# Shaping a minibinder against a bacterial pyrophosphokinase

A tyrosine on a β-strand is the only aromatic residue at this site on 2-amino-4-hydroxy-6-hydroxymethyldihydropteridine pyrophosphokinase, an enzyme of bacterial folate synthesis. The starting design is a 67-residue helical minibinder. All structures and binding effects here are computed, and none is measured.

Target sequence: MARHIAYIGLGSNLGDRYSNLARAVDRIRQLPSTLVEGQSGNYLTAPMGPRDQPDFLNSVIGISTEMSPGGLLDALKEIEKSLGREETYRWGPRLIDIDILLYDEIVIDEEDLKIPHPRMHEREFALEPLCEIAPDALHPAMGKTVEQILRELRNK

Starting binder: NEEPQPVTEAQRRRTEELLRALRAIGRSTPFARQLARSALNPQLSGESRAKRLAFFQRVYEQAAAEQ

The predicted pose of the binder on its target:
Amino acid sequence: MARHIAYIGLGSNLGDRYSNLARAVDRIRQLPSTLVEGQSGNYLTAPMGPRDQPDFLNSVIGISTEMSPGGLLDALKEIEKSLGREETYRWGPRLIDIDILLYDEIVIDEEDLKIPHPRMHEREFALEPLCEIAPDALHPAMGKTVEQILRELRNK
Amino acid sequence: NEEPQPVTEAQRRRTEELLRALRAIGRSTPFARQLARSALNPQLSGESRAKRLAFFQRVYEQAAAEQ
């Protein structure tokens, strides 16, 4: 089985945000045939809504895995669920968001699976931590490195 | 905005030492090798290369702590 490189975005703005991110990484480390290779620092991002909402804490990890893109997505959604999505009211905010940003240099555009993440190029809170650990990673749909995309976003 | 700077021999040696250290603990992964190539990219400013080497050092430290 071939090993693949994936970059996973993590975000939390509810509860103990640092603990939520750490627990998510620990659960990802437990996935089959998966190794957490590197982790960015944590970045505070102001919420887009009312000023009384807590800031988001965001990070990115790089992983090696033998899991397929679909299998990985399913596993990550189960981790989101297990870390407290079911422990809150259905309409309440969840404790953790986990997204696949990149998986090797592939492009997948299916109803329930989109890689690269369709909004990552607009999101400094994803690009900045990703640029910390993988500035040369290629966004295969845009033909630009993460560093180029972040630079262009900041210059708008 | 910063001009590219050539990779110094010290920077090349440090990168190779980190890769060798990762290999010694079984962690010379495709990720680690890609990171090493990134740190040796000749188009980097000195500041950018310093950041990549610092991160590469942290990757080794974390991998070693997991042993």

Each trial mutates the best binder so far, called the template, and is compared with it.

## Trial 1: Q34L, S48R

Binder Q34, in helix 2, grazes target I5 and Y7, while S48, in helix 3, grazes target E147. The pair of mutations is predicted to destabilize the complex.

L34 makes only light contact with target Y7 and A137. R48 forms a salt bridge with E147 but sits near the target's positive R151, and binder R58 loses its bridge to target E132. These costs probably outweigh the gain.

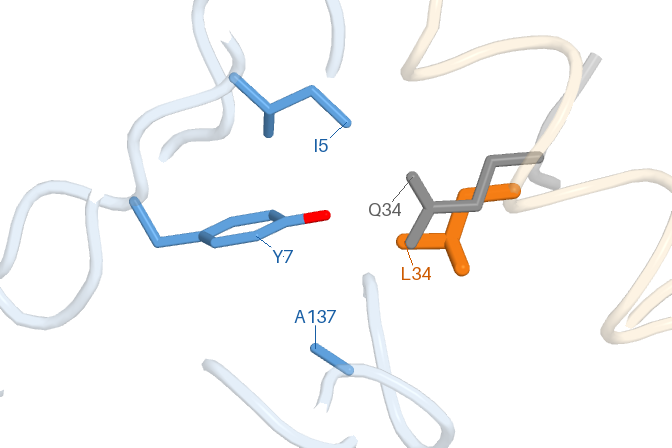
Q34L beside target I5, Y7 and A137, with the old side chain gray, the new one orange and target residues blue. The close-ups each come from a single predicted structure, whose polar contacts are dashed; a bond that most other predictions lack is treated as absent in the text.

## Trial 2: T29H, F31I, S38N

Binder loop residue T29 hydrogen-bonds to target E37. In helix 2, F31 rests on target Y7, E37 and G38, and S38 hydrogen-bonds to target D136. The variant is expected to be a much weaker binder.

No reliable binding pose emerges. Enlarging both small hydroxyl residues while removing the ring may disturb several anchors at once.

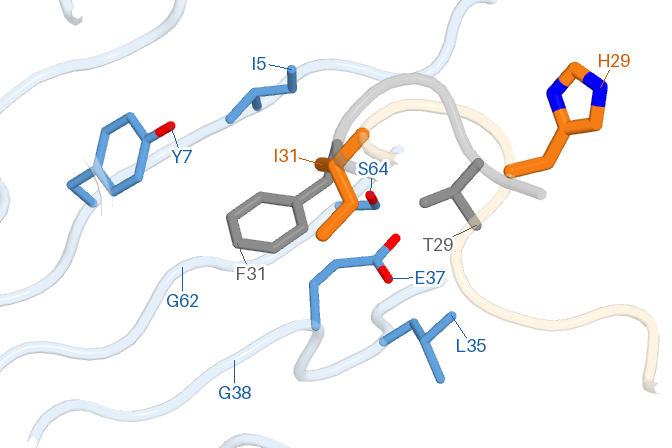
F31I and T29H overlaid on the template's pose, near target Y7, E37 and G38.

## Trial 3: F31I, R52E

Binder F31 covers the target strands, while R52, in helix 3, lies against target P135 and forms salt bridges with D136 and E147. These mutations are expected to reduce affinity sharply.

The model cannot place the binder confidently. A glutamate facing acidic residues is likely repelled, and isoleucine lacks phenylalanine's flat face.

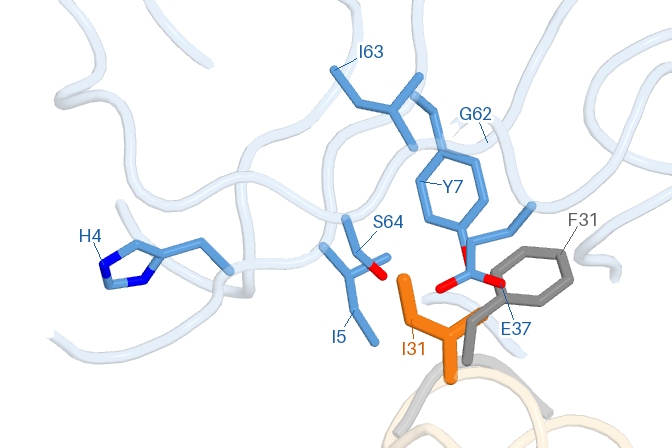
F31I overlaid on the template's pose, near target I5, Y7 and E37.

## Trial 4: R27F, L35E, R52Y

Binder loop residue R27 leans on target L35. The binder's own L35, in helix 2, brushes target I133, and R52 pairs with target D136 and E147. Strong destabilization of the complex is predicted.

The binding mode is unresolved. Glutamate may be unwelcome beside the nonpolar I133, and tyrosine may fit poorly at 52.

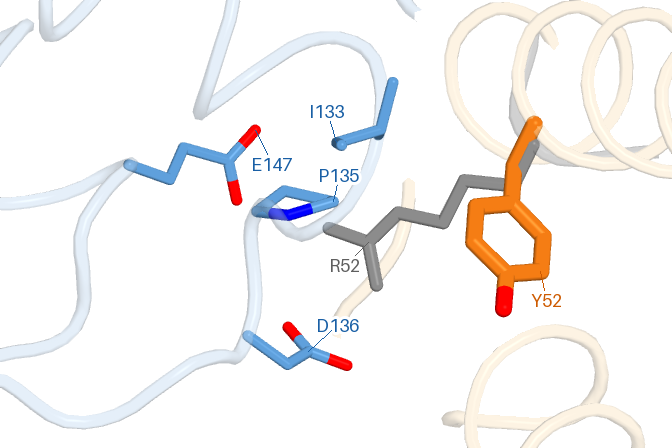
R52Y overlaid on the template's pose, near target P135, D136 and E147.

## Trial 5: R27Q, F31M, F55I

Binder R27 contacts target L35, F31 contacts target Y7, E37 and G38, and F55, in helix 3, sits against target G38 and I133. A far weaker binder is expected.

There is no dependable pose. Glycine leaves a flat surface that suits an aromatic ring, so losing both rings at G38 is a plausible cause.

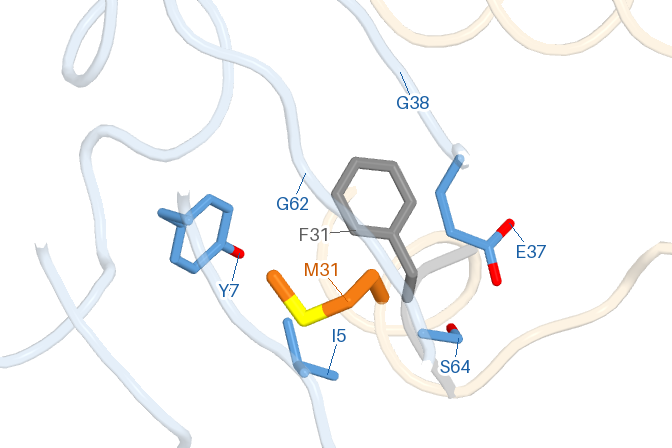
F31M overlaid on the template's pose, near target Y7, E37 and G38.

## Trial 6: Q34L, R52Y

Binder Q34 lightly touches target I5 and Y7, and R52 spans target P135, D136 and E147. Together the mutations are predicted to destabilize the complex greatly.

The docking becomes uncertain. Since Q34L kept a pose in trial 1, suspicion falls on the bulky, rigid tyrosine.

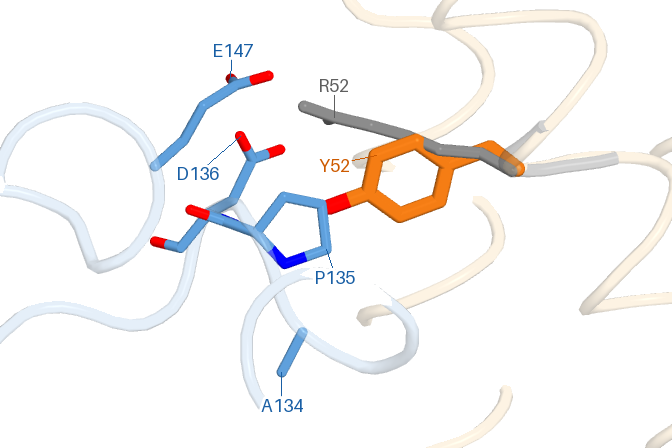
R52Y overlaid on the template's pose, beside target A134, P135, D136 and E147.

## Trial 7: R27Y, P30W, S48N

Binder R27 rests on target L35, P30 meets target I5 from the start of helix 2, and S48 skims target E147. Affinity is expected to fall steeply.

No convincing arrangement appears. Tryptophan may crowd the space that the compact proline fills, though the other mutations could contribute.

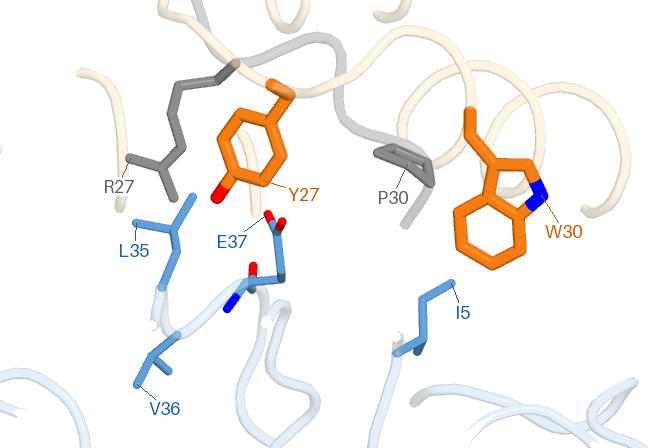
P30W and R27Y overlaid on the template's pose, near target I5, L35 and E37.

## Trial 8: P30I, F31A, L35D

In the binder's helix 2, P30 contacts target I5, F31 lies across target Y7, E37 and G38, and L35 grazes target I133. The resulting complex is predicted to be much less stable.

Its geometry is uncertain. Alanine likely leaves a gap where the ring was, and aspartate brings charge to a nonpolar neighborhood.

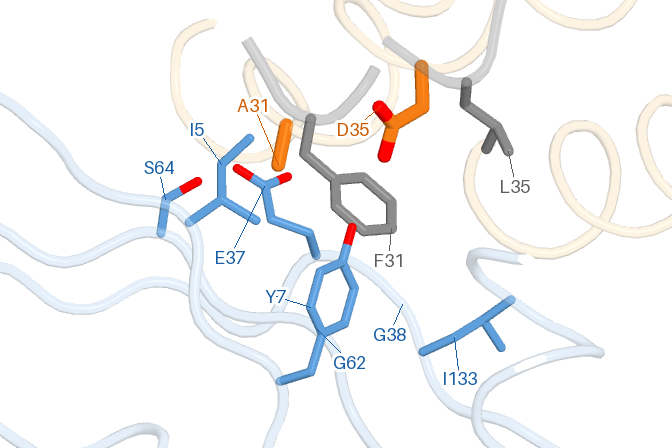
F31A and L35D overlaid on the template's pose, near target Y7, E37, G38 and I133.

## Trial 9: S28E, Q34R

Binder loop residue S28 has no lasting target contact, and Q34 just reaches target I5 and Y7. This pair is expected to enhance affinity, so both mutations enter the template.

E28 still makes no lasting contact, and R34 only brushes target I5, Y7 and A137. Binder F31, however, now also packs against target I5 and G62. The benefit may come from better seating of that ring, but the new residues' own contacts don't explain it.

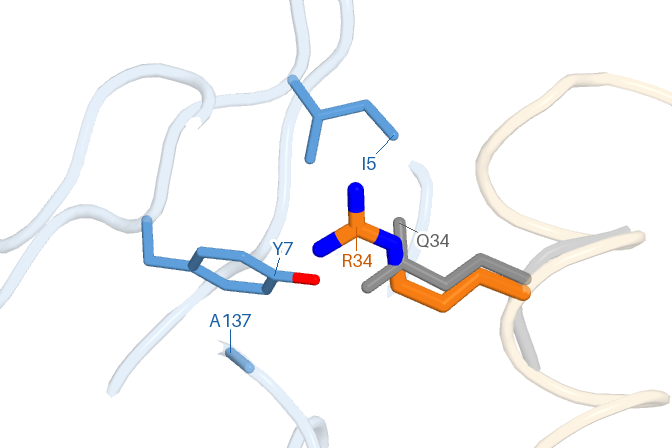
Q34R beside target I5, Y7 and A137.

## Trial 10: S48N, R52S, V59Q

Along the binder's helix 3, S48 grazes target E147, R52 engages target P135, D136 and E147, and V59 skims target E37 and G38. The variant is expected to bind far more weakly than the new template.

It finds no trustworthy pose. Serine probably gives up the salt bridges while being too small to cover P135.

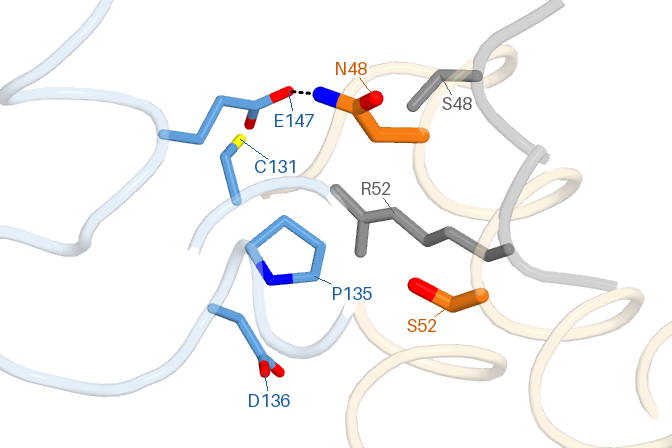
R52S and S48N near target C131, P135, D136 and E147.

## Trial 11: T29R, L35W, R58K

Binder T29 hydrogen-bonds to target E37, binder L35 brushes target I133, and R58, in helix 3, forms a salt bridge with target E132. The mutations are predicted to destabilize the complex severely.

The binder's placement is unclear. Lysine preserves the charge at 58, so the much larger side chains at 29 and 35 seem likelier causes.

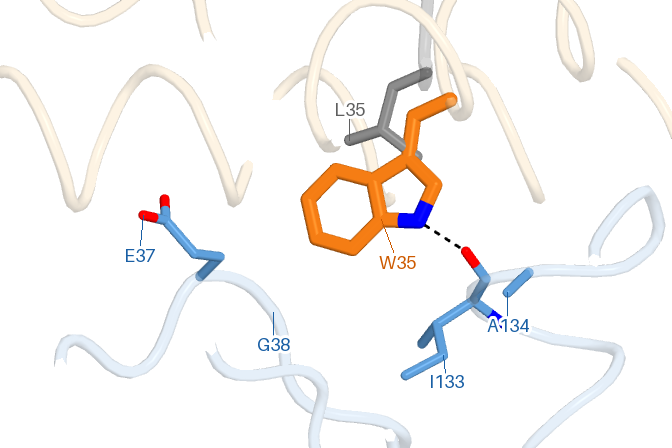
Binder L35W near target E37, G38, I133 and A134.

## Trial 12: F31H, N41Q

Binder F31 now contacts target I5, Y7, E37, G38 and G62, while loop residue N41 just touches target D136. A large reduction in affinity is expected.

No pose is well supported. Histidine keeps a ring, but a smaller, more polar one that likely suits this patch poorly. N41Q may share responsibility.

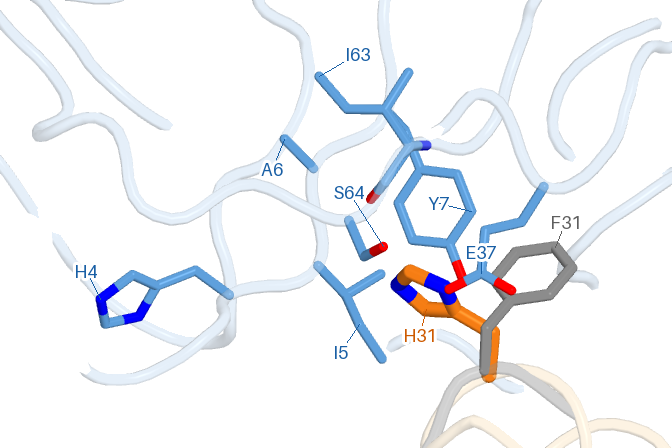
F31H overlaid on the template's pose, near target I5, Y7 and E37.

## Trial 13: A21G, R52L, E61D

Binder A21 (helix 1) and E61 (helix 3) have no persistent target contacts. R52 lies on target P135 and bridges to D136 and E147. The variant is expected to be a much stronger binder and becomes the template, with all three mutations.

L52 gives up the salt bridges and packs against target I133 and P135, while G21 and D61 make no steady contact. Binder E2 gains packing on target R151, L44 on target P135, and N41 gains a hydrogen bond to target D136. F31 loses contact with target G38.

Leucine plausibly fills a nonpolar patch and lets the neighboring loop settle closer, although no variant separates it from the other two mutations.

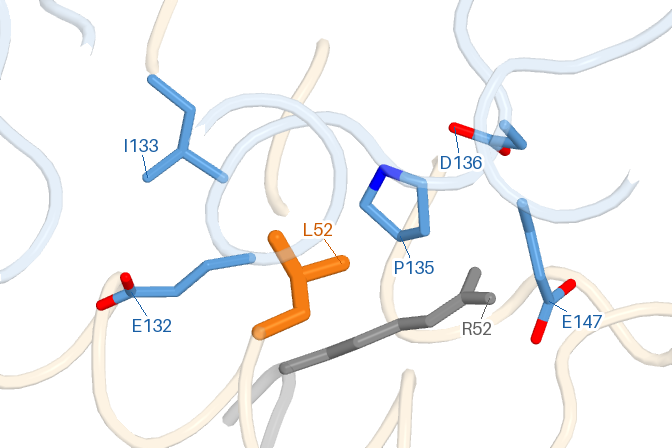
R52L beside target I133, P135, D136 and E147.

## Trial 14: S38R, N41H, R58H

Binder S38 and N41 both hydrogen-bond to target D136. R58 pairs with target E132 and hydrogen-bonds to the backbone of target Q39. The complex is predicted to be greatly destabilized.

The model settles on no clear pose. Larger residues may not fit around D136, even with a complementary charge, and histidine lacks arginine's reach at 58.

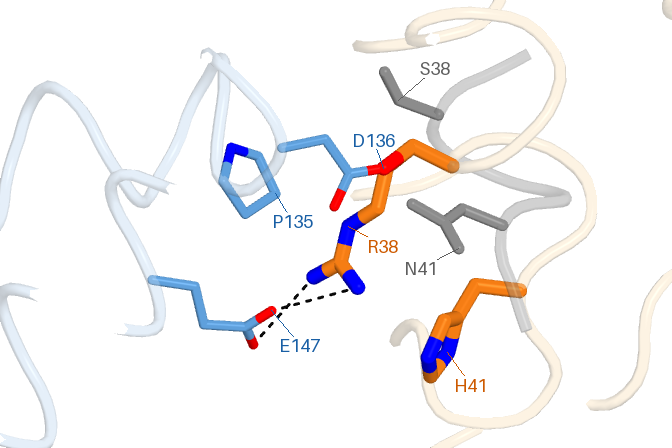
S38R and N41H near target P135, D136 and E147.

## Trial 15: P30N, L44F, K51H

Binder P30 now only grazes target I5, loop residue L44 rests on target P135 and D136, and K51, in helix 3, skims target E132. These mutations are expected to reduce affinity greatly.

The docking is again unreliable. Phenylalanine may be too bulky over P135, or losing proline may loosen the start of helix 2.

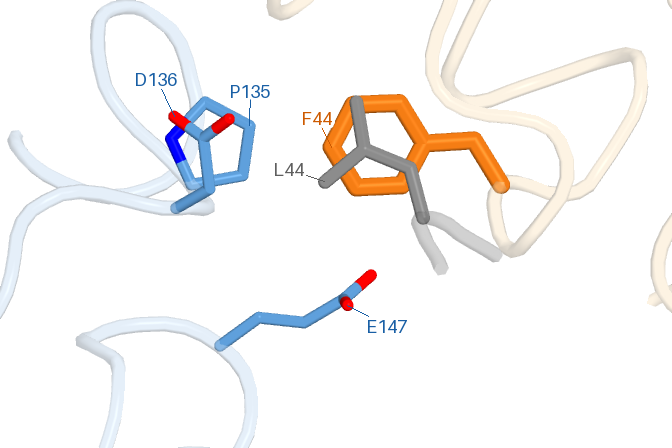
L44F near target P135, D136 and E147.

## Trial 16: E2Y, F31H, V59H

Binder E2, in the N-terminal tail, packs on target R151 and makes a backbone hydrogen bond to it. F31 covers target I5, Y7, E37 and G62, and V59 grazes target E37 and G38. A much weaker binder is expected.

Y2 keeps the R151 contacts, adds packing on target E147 and hydrogen-bonds to target R154. H59 hydrogen-bonds to the E37 backbone. But H31 retains only E37, and the hydrogen bonds from binder T29 to E37 and binder R58 to Q39 disappear. The new contacts apparently cannot offset the losses on the strands.

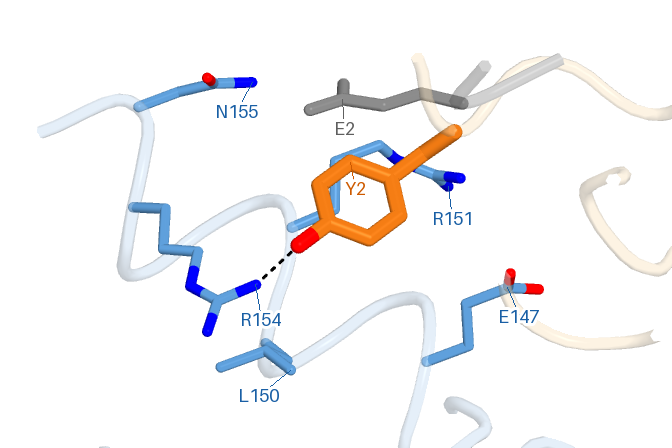
E2Y near target E147, R151 and R154.

## Trial 17: E2K, F31S, R34A

Binder E2 contacts target R151, F31 spreads over the strands, and R34 now packs on target I5. The prediction is a far less stable complex.

No credible pose results. Serine and alanine probably leave the I5 and Y7 patch uncovered, while lysine may be repelled by R151.

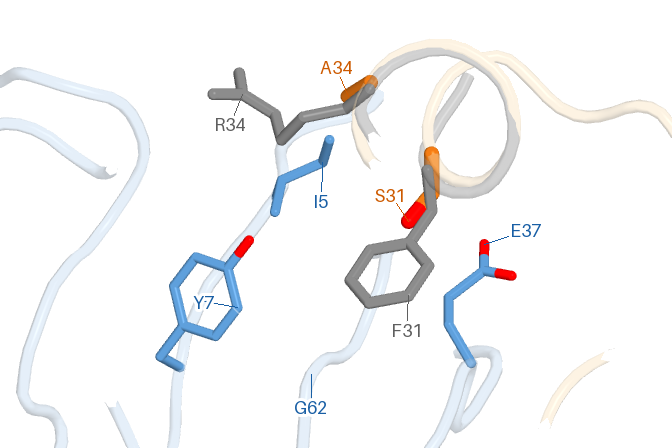
F31S and R34A overlaid on the template's pose, near target I5, Y7, E37 and G62.

## Trial 18: L35M, L52I, R58Y

Binder L35 brushes target I133, L52 packs on target I133 and P135, and R58 holds target E132 and the Q39 backbone. Affinity is expected to drop sharply.

I52 keeps the same partners, but M35 has no steady contact and Y58 merely grazes Q39. Losing arginine's salt bridge and hydrogen bond is the most visible explanation, though isoleucine could also fit less well.

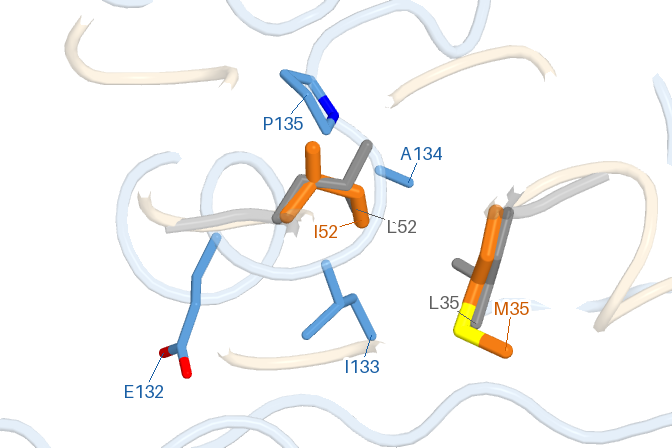
Binder L52I and L35M near target E132, I133 and P135.

## The final design and what the target wants

The best design comes from trial 13 and carries A21G, S28E, Q34R, R52L and E61D. It has a confidently modelled interface and is expected to be a much stronger binder than the start.

Final binder: NEEPQPVTEAQRRRTEELLRGLRAIGRETPFARRLARSALNPQLSGESRAKLLAFFQRVYDQAAAEQ

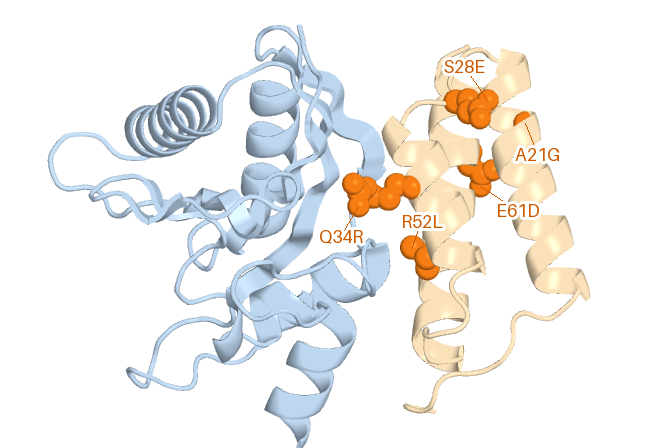
The final complex, with the target pale blue, the binder pale orange and side chains that differ from the start as orange spheres.

Every trial combines mutations, so preferences at single positions are inferences. The predictions favor phenylalanine at binder 31 over target I5, Y7, E37 and G62, with R34 beside it on I5. Every variant replacing that ring fares much worse. They also favor nonpolar cover for target I133 and P135, supplied by binder L44, L52 and F55, with F55 extending over target G38 and Q39.

Around this packing, the predictions favor short polar binder residues facing the target's acids: T29 at E37, S38 and N41 at D136, and S45 and S48 at E147. Binder 58 appears to need arginine's reach and charge for target E132 and the Q39 backbone, while binder E2 rests against target R151.

The predictions argue against acidic or bulky residues at binder 35, against glutamate, serine or tyrosine at 52, and against enlarging the short hydrogen-bonding side chains. They give little reason to trade nonpolar packing for extra polar contacts.